Mutating a minibinder against a Lactobacillaceae helix-turn-helix regulator

A phenylalanine near the C-terminus of the target, a helix-turn-helix transcriptional regulator from Lactobacillaceae, lies where several helices of a 72-residue minibinder converge. Elsewhere the site turns polar, offering hydroxyl groups, exposed backbone and neighbouring arginines. All structures and outcomes described here are computed, and none is measured at the bench.

Target sequence: MPDKLGSYLRELRGKESLRDVSKRTNGKISHSYISDLEKGVSRRGNKISPSPETLKVLSKVYNTDYDKLMKLAGYSDKDYKKKYVDLADDDVVMSYEGKPIPPEDLEIMRRFFRGGKNDK

Starting binder: SYSLAAIFGGDPDQSAHVLYDFADDAAEDPELRRELEQLADDIAKNKNKIKNYIYPMYKLTFRYVKFMMAKQ

Here is the predicted structure of the unmutated complex.
């Protein structure tokens, strides 16, 4: 059977391109990940299960019911309280493992990934 | 395009997926491609341990960025 979450996400996207949806998320969800979510498996054949935060971002972009996405992904009531760590958050990145990731390296990476949108 | 949240946002399947995409872009550098694929495989197999992969993700993503910048 096709993945029910994936089929629903494909319907929500409609005629909009994967890249345009990704842009509306401000790049928080890559276009190729959206494609794999619609298929329910990675290109390497691994089953994938999006995080609650990924589903929240998609619910906002598609203007759809977050609770429905969570249930289609197989989350229970207890999962609503669980929050995945936003590893791009400055507080998390600065202190992980007691080894700060150099801020200059983060800025280089941030600029590179944003450069595709603001390339001049 | 991506933000750092696509890589570091704490969704292990998205992190692995993005690393696989980087590996495809790095086909001209077999060592970098192999390392990216291996890290993505490890994350996909150990989703409950994503915090253990933050530093490796940073190092390989930075190498990927430098590779792509040099290619341009």
């Amino acid at each position: 059977m096709p993945d029910k979450l994936g089929s629903y996400l494909r319907e929500l996207r409609g005629k909009e391109s994967l890249r345009d949806v990704s842009k509306r998320t401000n790049g928080k969800i890559s276009h190729s990940y959206i494609s794999d979510l619609e298929k329910g498996v990675s290109r390497r054949g691994n089953k994938i299960s999006p995080s609650p935060e990924t589903l929240k971002v998609l619910s906002k972009v598609y203007n759809t019911d977050y609770d429905k996405l969570m249930k289609l992904a197989g989350y229970s009531d207890k999962d609503y309280k669980k929050k995945y760590v936003d590893l791009a958050d400055d507080d998390v990145v600065m202190s992980y493992e007691g080894k700060p990731i150099p801020p200059e390296d983060l800025e280089i990476m941030r600029r590179f990934f944003r450069g595709g949108k603001n390339d001049k | 395009s991506y933000s750092l949240a696509a890589i570091f946002g704490g969704d292990p399947d998205q992190s692995a997926h993005v690393l696989y995409d980087f590996a495809d872009d790095a086909a001209e550098d077999p060592e970098l491609r192999r390392e990216l694929e291996q890290l993505a495989d490890d994350i996909a197999k150990n989703k409950n341990k994503i915090k253990n992969y933050i530093y490796p993700m940073y190092k390989l993503t930075f190498r990927y960025v430098k590779f792509m910048m040099a290619k341009q």

That phenylalanine is Phe113, which forms a hydrophobic patch with target Met109 and Phe112. The binder lays helix 4 along this patch, while helix 2 and the loop before it meet the surface around target Tyr33. Each candidate is made from, and compared with, the current lead, initially the starting binder.

1. F62A is predicted to weaken binding, so the starting binder stays. Phe62, on binder helix 4, rests against target Asp105, Ile108 and Met109. With alanine there, the binder cannot be placed reliably, perhaps because a methyl group leaves too much of this largely hydrophobic surface uncovered.

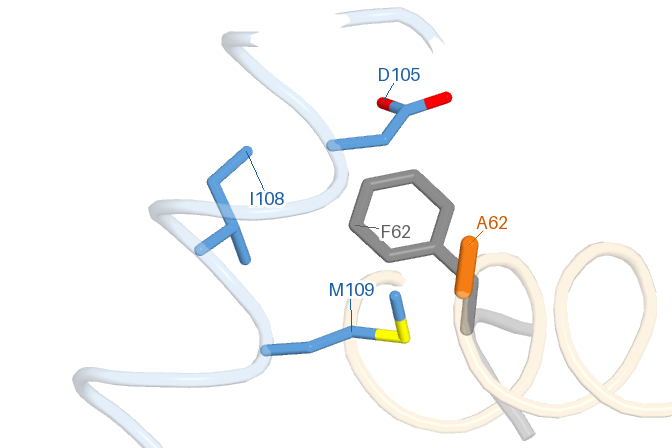
F62A is shown with the old side chain in gray, the new one in orange, and target Asp105, Ile108 and Met109 in blue. These views use one predicted model apiece and draw its polar contacts as dashes; a bond that most other predictions lack is treated as absent in the text.

2. With Q14N the modelled interface improves, and this candidate becomes the current lead. On binder helix 2, either amide hydrogen-bonds to the backbone of target Lys28 and Ser30 and lies against Tyr33. Asparagine is a methylene shorter and may hold that arrangement with less flexibility to lose. Nearby adjustments could also contribute: binder Tyr2 trades contact with target Phe113 for a hydrogen bond to His31, binder Ala6 meets target Lys28, and binder Ser3 loses some contact with target Gly27.

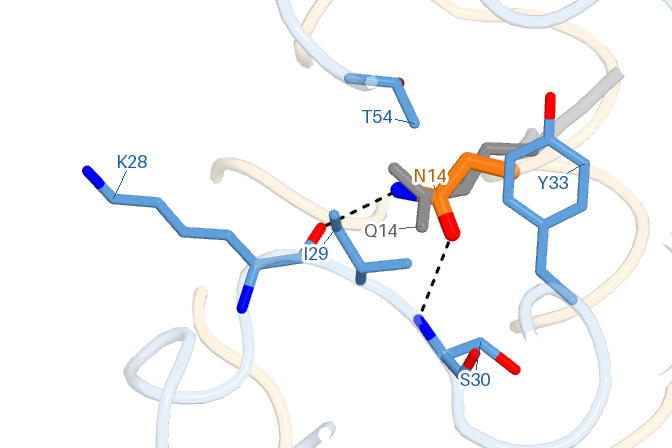
Q14N appears with target Lys28, Ile29, Ser30, Tyr33 and Thr54.

3. A44D leaves predicted affinity about the same and is not kept. Ala44, on binder helix 3, only grazes target Asn46, whereas aspartate settles against it and hydrogen-bonds to both Asn46 and Ser42. The new bonds may do little more than repay the cost of taking water away from a carboxylate.

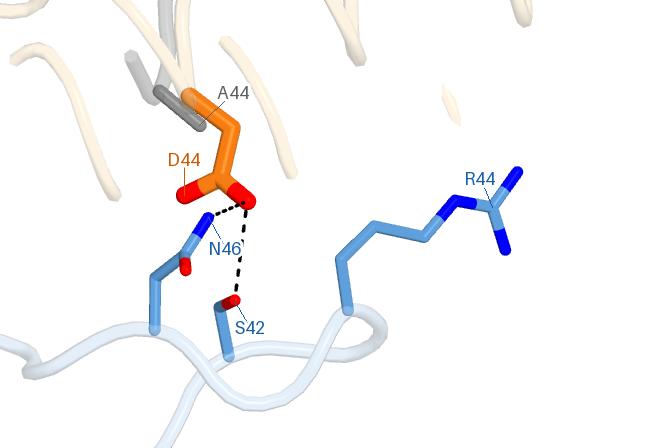
A44D is drawn beside target Ser42, Arg44 and Asn46.

4. V65I is expected to enhance affinity, and it joins Q14N in the current lead. Both side chains sit on binder helix 4 against target Met109, Phe112 and Phe113. Isoleucine keeps valine's branching and adds a carbon, which plausibly fills this hydrophobic patch more snugly. The gain comes even though binder Phe8 loses its contacts with target Ala88, and binder Ile54 parts from target Leu87.

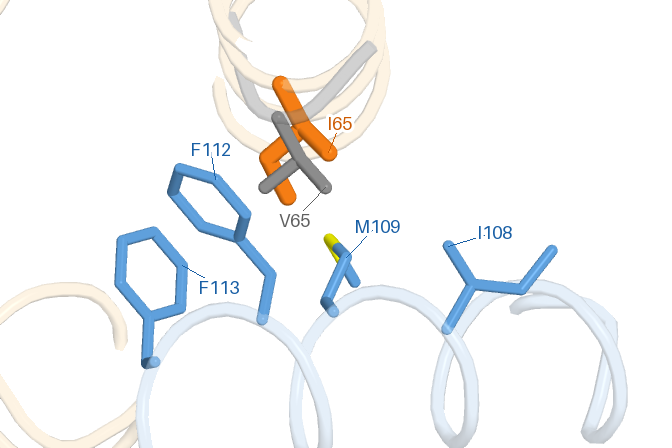
V65I is shown with target Ile108, Met109, Phe112 and Phe113.

5. After A5E, predicted binding is essentially unchanged, and alanine stays. Ala5, on binder helix 1, is at the fringe of the interface, just brushing target Lys28 and Asp86. Glutamate could in principle pair with the lysine, but it makes only glancing contact and forms no salt bridge.

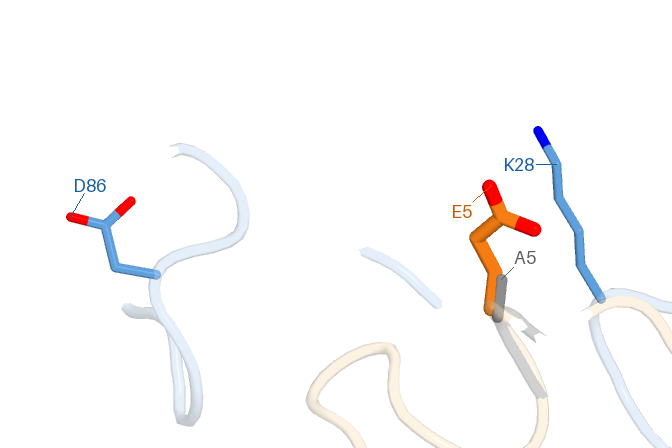
A5E appears alongside target Lys28 and Asp86.

6. With D41A, predicted affinity decreases, and the candidate is dropped. In the current lead, Asp41 on binder helix 3 forms a salt bridge with target Arg44, while alanine has no lasting contact with the target. Loss of that charge pair is the simplest explanation.

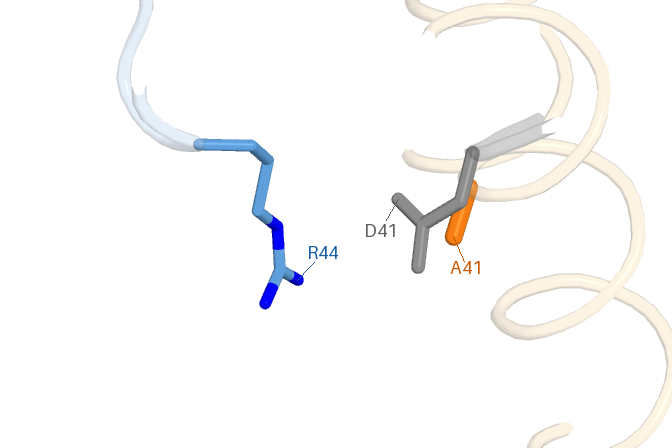
D41A is drawn with target Arg44.

7. D11K is predicted to weaken binding greatly and is discarded. From the loop before binder helix 2, Asp11 hydrogen-bonds to the side chains of target Tyr33, Ser51 and Thr54 and to the Ser51 backbone. Such a nest of donors suits a compact carboxylate. Lysine is longer, positive and unable to accept those bonds, which probably explains why no dependable binding geometry emerges.

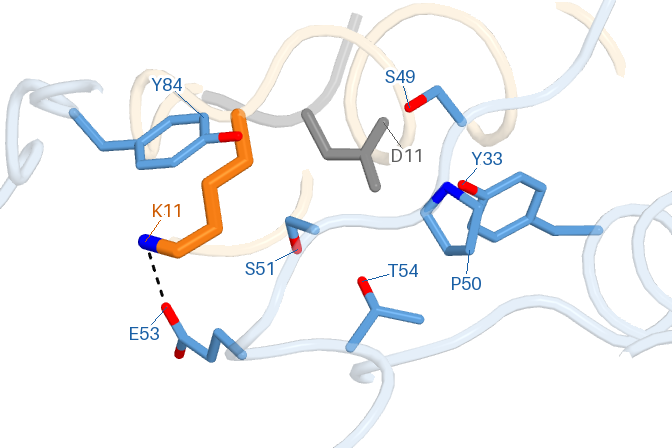
D11K is shown among target residues including Tyr33, Ser51, Glu53 and Thr54.

8. G9F makes no appreciable difference to predicted affinity, so glycine remains. This binder loop position goes from skimming target Tyr84 and Val85 to setting a ring against Lys28, Glu53, Thr54 and Val57. Meanwhile, binder Tyr2 loses its hydrogen bond to target His31. The added contact may be offset by covering polar groups or by giving up glycine's backbone freedom.

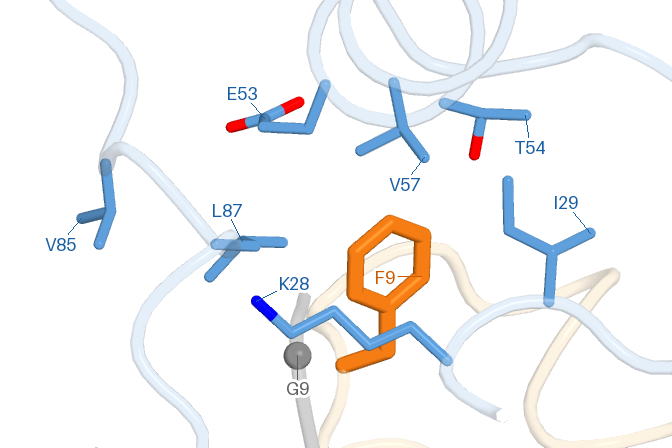
G9F appears with target residues including Lys28, Glu53, Thr54 and Val57.

9. With Y2R the modelled interface deteriorates sharply, and the current lead stands. Tyr2, in the binder's N-terminal loop, leans on target Ser30 and hydrogen-bonds to His31; the arginine variant has no trustworthy placement. Other candidates lose the His31 bond at no evident cost, so the missing ring or the new positive charge is the likelier cause.

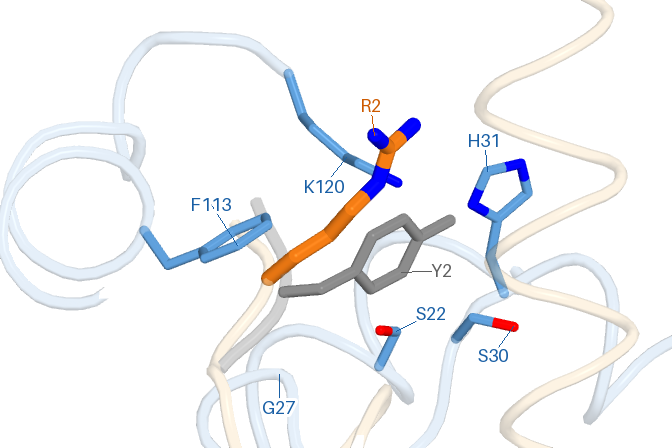
Y2R is drawn with target residues including Ser30, His31 and Phe113.

10. Y64S is expected to reduce affinity severely and is not adopted. Tyr64, on binder helix 4, has only marginal contact with target Phe112 and Phe113 in the current lead, yet serine leaves the binder's position uncertain. The direct contacts do not explain so large an effect. The ring may support the binder's own fold.

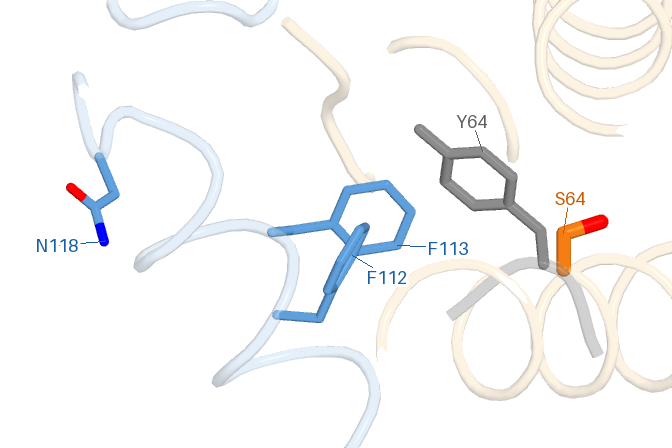
Y64S is shown near target Phe112, Phe113 and Asn118.

11. With H17A, predicted affinity increases substantially, and the mutation is carried into the current lead. His17, on binder helix 2, contacts target Ser32, Tyr33 and Asp36 and hydrogen-bonds to the aspartate. Alanine retains only the contacts with Ser32 and Tyr33. Elsewhere, binder Tyr2 returns from target His31 to Phe113, and binder Asp21 loses a hydrogen bond to target Ser30. One reading is that the imidazole is crowded or costly to bury here, outweighing its hydrogen bond; alanine also favors a helix.

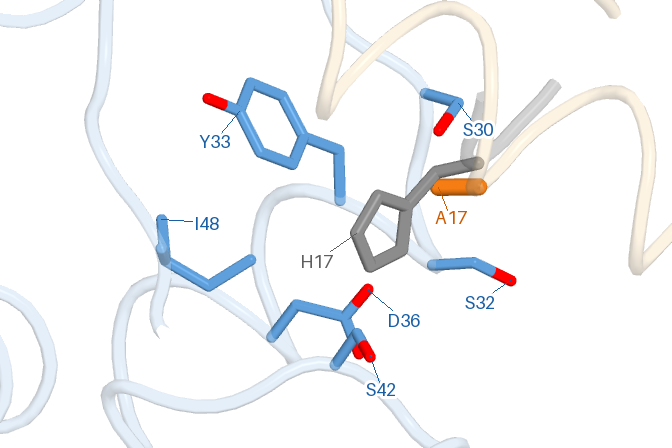
H17A appears with target residues including Ser32, Tyr33 and Asp36.

12. F62L is predicted to be roughly neutral for binding, and phenylalanine is retained. On binder helix 4, the ring now touches target Asp105 and Ile108, whereas leucine reaches only Asp105. Set beside the alanine result on the starting binder, this suggests that the position needs hydrophobic bulk but not necessarily an aromatic ring.

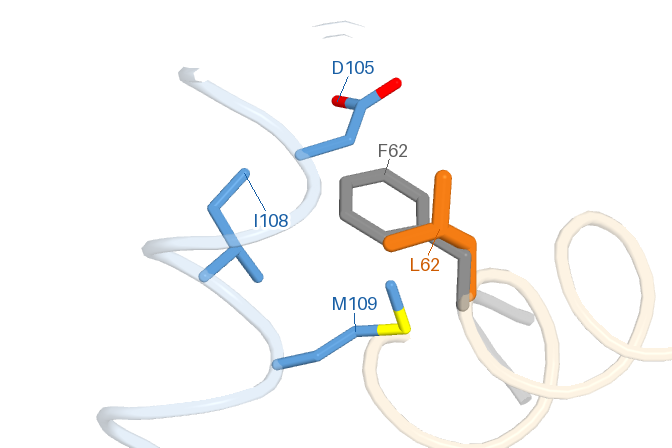
F62L is drawn with target Asp105, Ile108 and Met109.

13. With D42N, predicted affinity holds steady, and the current lead is unchanged. Neither residue at this position on binder helix 3 has a persistent target partner, although binder Ala44 slips away from target Asn46. Unlike the charge on neighbouring Asp41, this one appears dispensable.

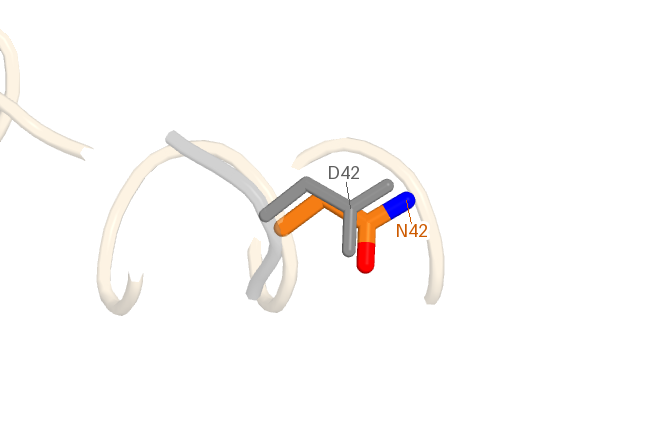
D42N is shown with no target residue close enough to be drawn.

14. I7L has little effect on predicted binding and is set aside. Ile7, on binder helix 1, touches target Phe113, while leucine finds no consistent partner. Among other adjustments, binder Ile50 and Ile54 gain contact with target Leu87, and binder Tyr58 loses contact with target Pro102. Either the changes balance or the isoleucine contact contributes little.

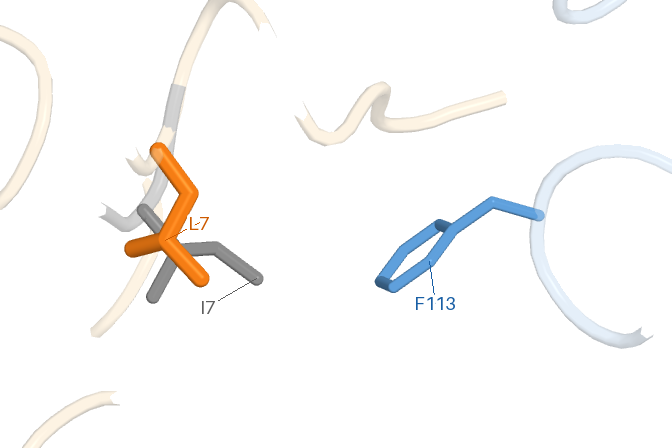
I7L appears beside target Phe113.

15. N14V is predicted to weaken binding markedly, so asparagine stays. Its amide ties binder helix 2 to the backbone of target Lys28 and Ser30 while resting on Tyr33. With valine, the complex has no reliable arrangement. Valine's side chain cannot hydrogen-bond, and since glutamine and asparagine both make these bonds, the amide is probably what matters.

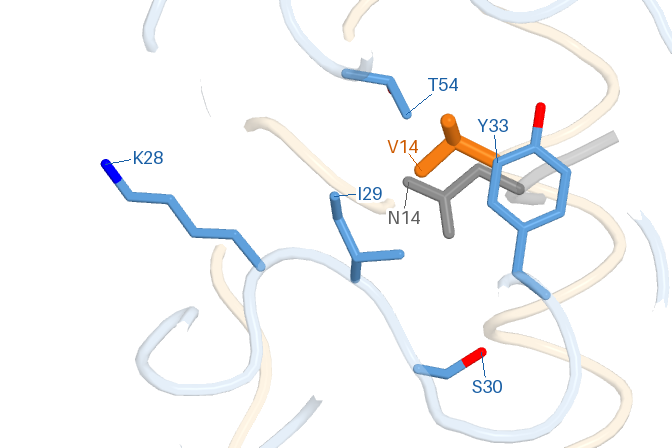
N14V is drawn with target Lys28, Ile29, Ser30, Tyr33 and Thr54.

16. I65F gives about the same predicted affinity and is not carried forward. Isoleucine on binder helix 4 spans target Met109, Phe112 and Phe113, but phenylalanine contacts only Phe112, and the binder shifts on the target. Binder Tyr2 loses contact with target Ser30 and Phe113, while binder Leu4 leaves target Arg110 and gains Phe112. The larger ring seems to be accommodated by repositioning, with no net benefit.

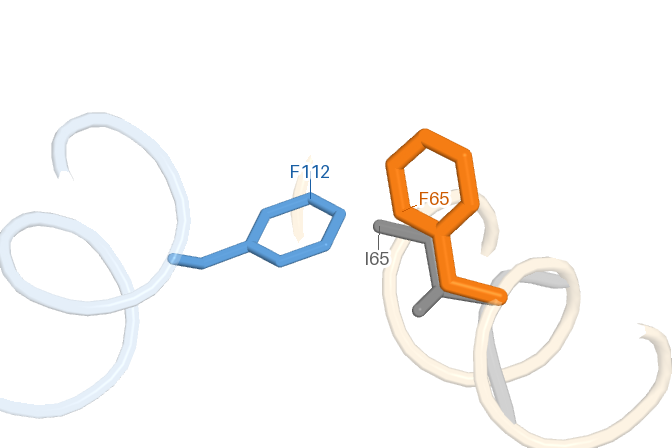
I65F is shown with target Phe112, the old binder laid onto the new pose.

17. With D41L the modelled interface deteriorates, and aspartate is kept. The salt bridge from binder helix 3 to target Arg44 gives way to faint contact with Arg44 and Asn46, and binder Leu4 loses touch with target Phe113. Since alanine and leucine both fall short, the position appears to need charge more than bulk.

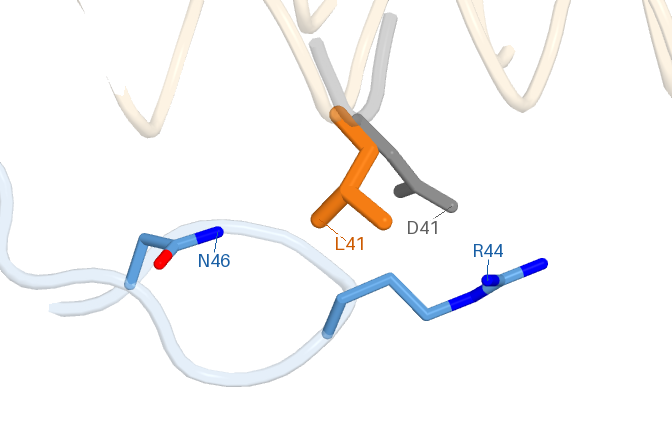
D41L appears with target Arg44 and Asn46.

18. D24R is expected to reduce affinity steeply and is rejected. Asp24, on binder helix 2, forms a salt bridge with target Arg43, and arginine puts a like charge beside that residue. The bridge between binder Glu37 and target Arg44 also disappears, suggesting that the repulsion unsettles the neighbouring charge pair too.

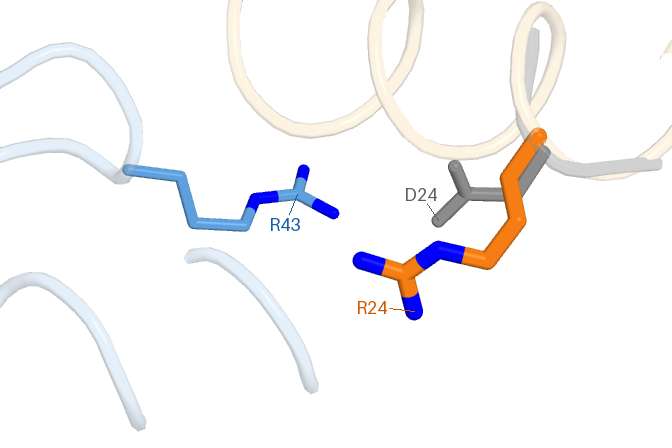
D24R is drawn beside target Arg43.

The best design overall is Q14N+V65I+H17A. Its interface is modelled with confidence, and it is predicted to bind much more strongly than the starting binder.

Final binder: SYSLAAIFGGDPDNSAAVLYDFADDAAEDPELRRELEQLADDIAKNKNKIKNYIYPMYKLTFRYIKFMMAKQ

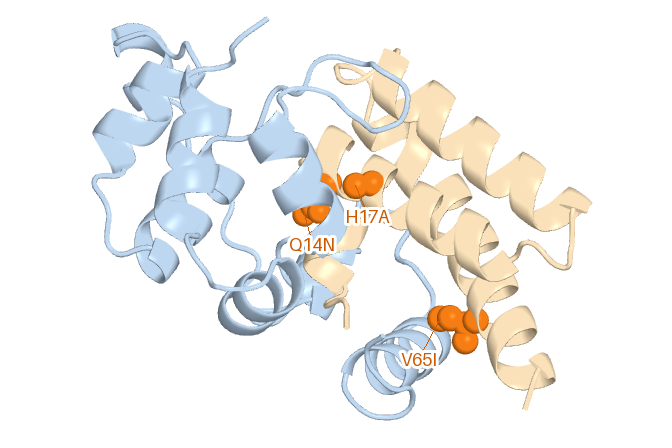
The whole final complex is shown with the target in pale blue, the binder in pale orange, and the side chains changed by Q14N+V65I+H17A as orange spheres.

Around target Tyr33, the predictions favor compact, well-matched binder side chains: aspartate at 11 to accept hydrogen bonds, an amide at 14 to meet the target backbone, preferably asparagine, and alanine over histidine at 17. Target Arg43 and Arg44 call for acidic partners. Binder Asp24 and Asp41 have direct support from mutations, while Asp21 and Glu37 form modelled salt bridges that remain untested.

Along the target helix bearing Ile108, Met109, Phe112 and Phe113, the predictions favor hydrophobic bulk on binder helix 4: phenylalanine or leucine at 62, and isoleucine over valine at 65, where phenylalanine adds nothing further. They also favor keeping binder Tyr2 and Tyr64, though each is compared with only one replacement.

The binder changes to avoid, by these predictions, are positive charge at 2, 11 or 24, nonpolar residues at 14 or 41, and small side chains at 62 or 64. Extra contacts at 9 and 44 bring no computed gain, so fitting the existing interface more closely looks more useful than extending it.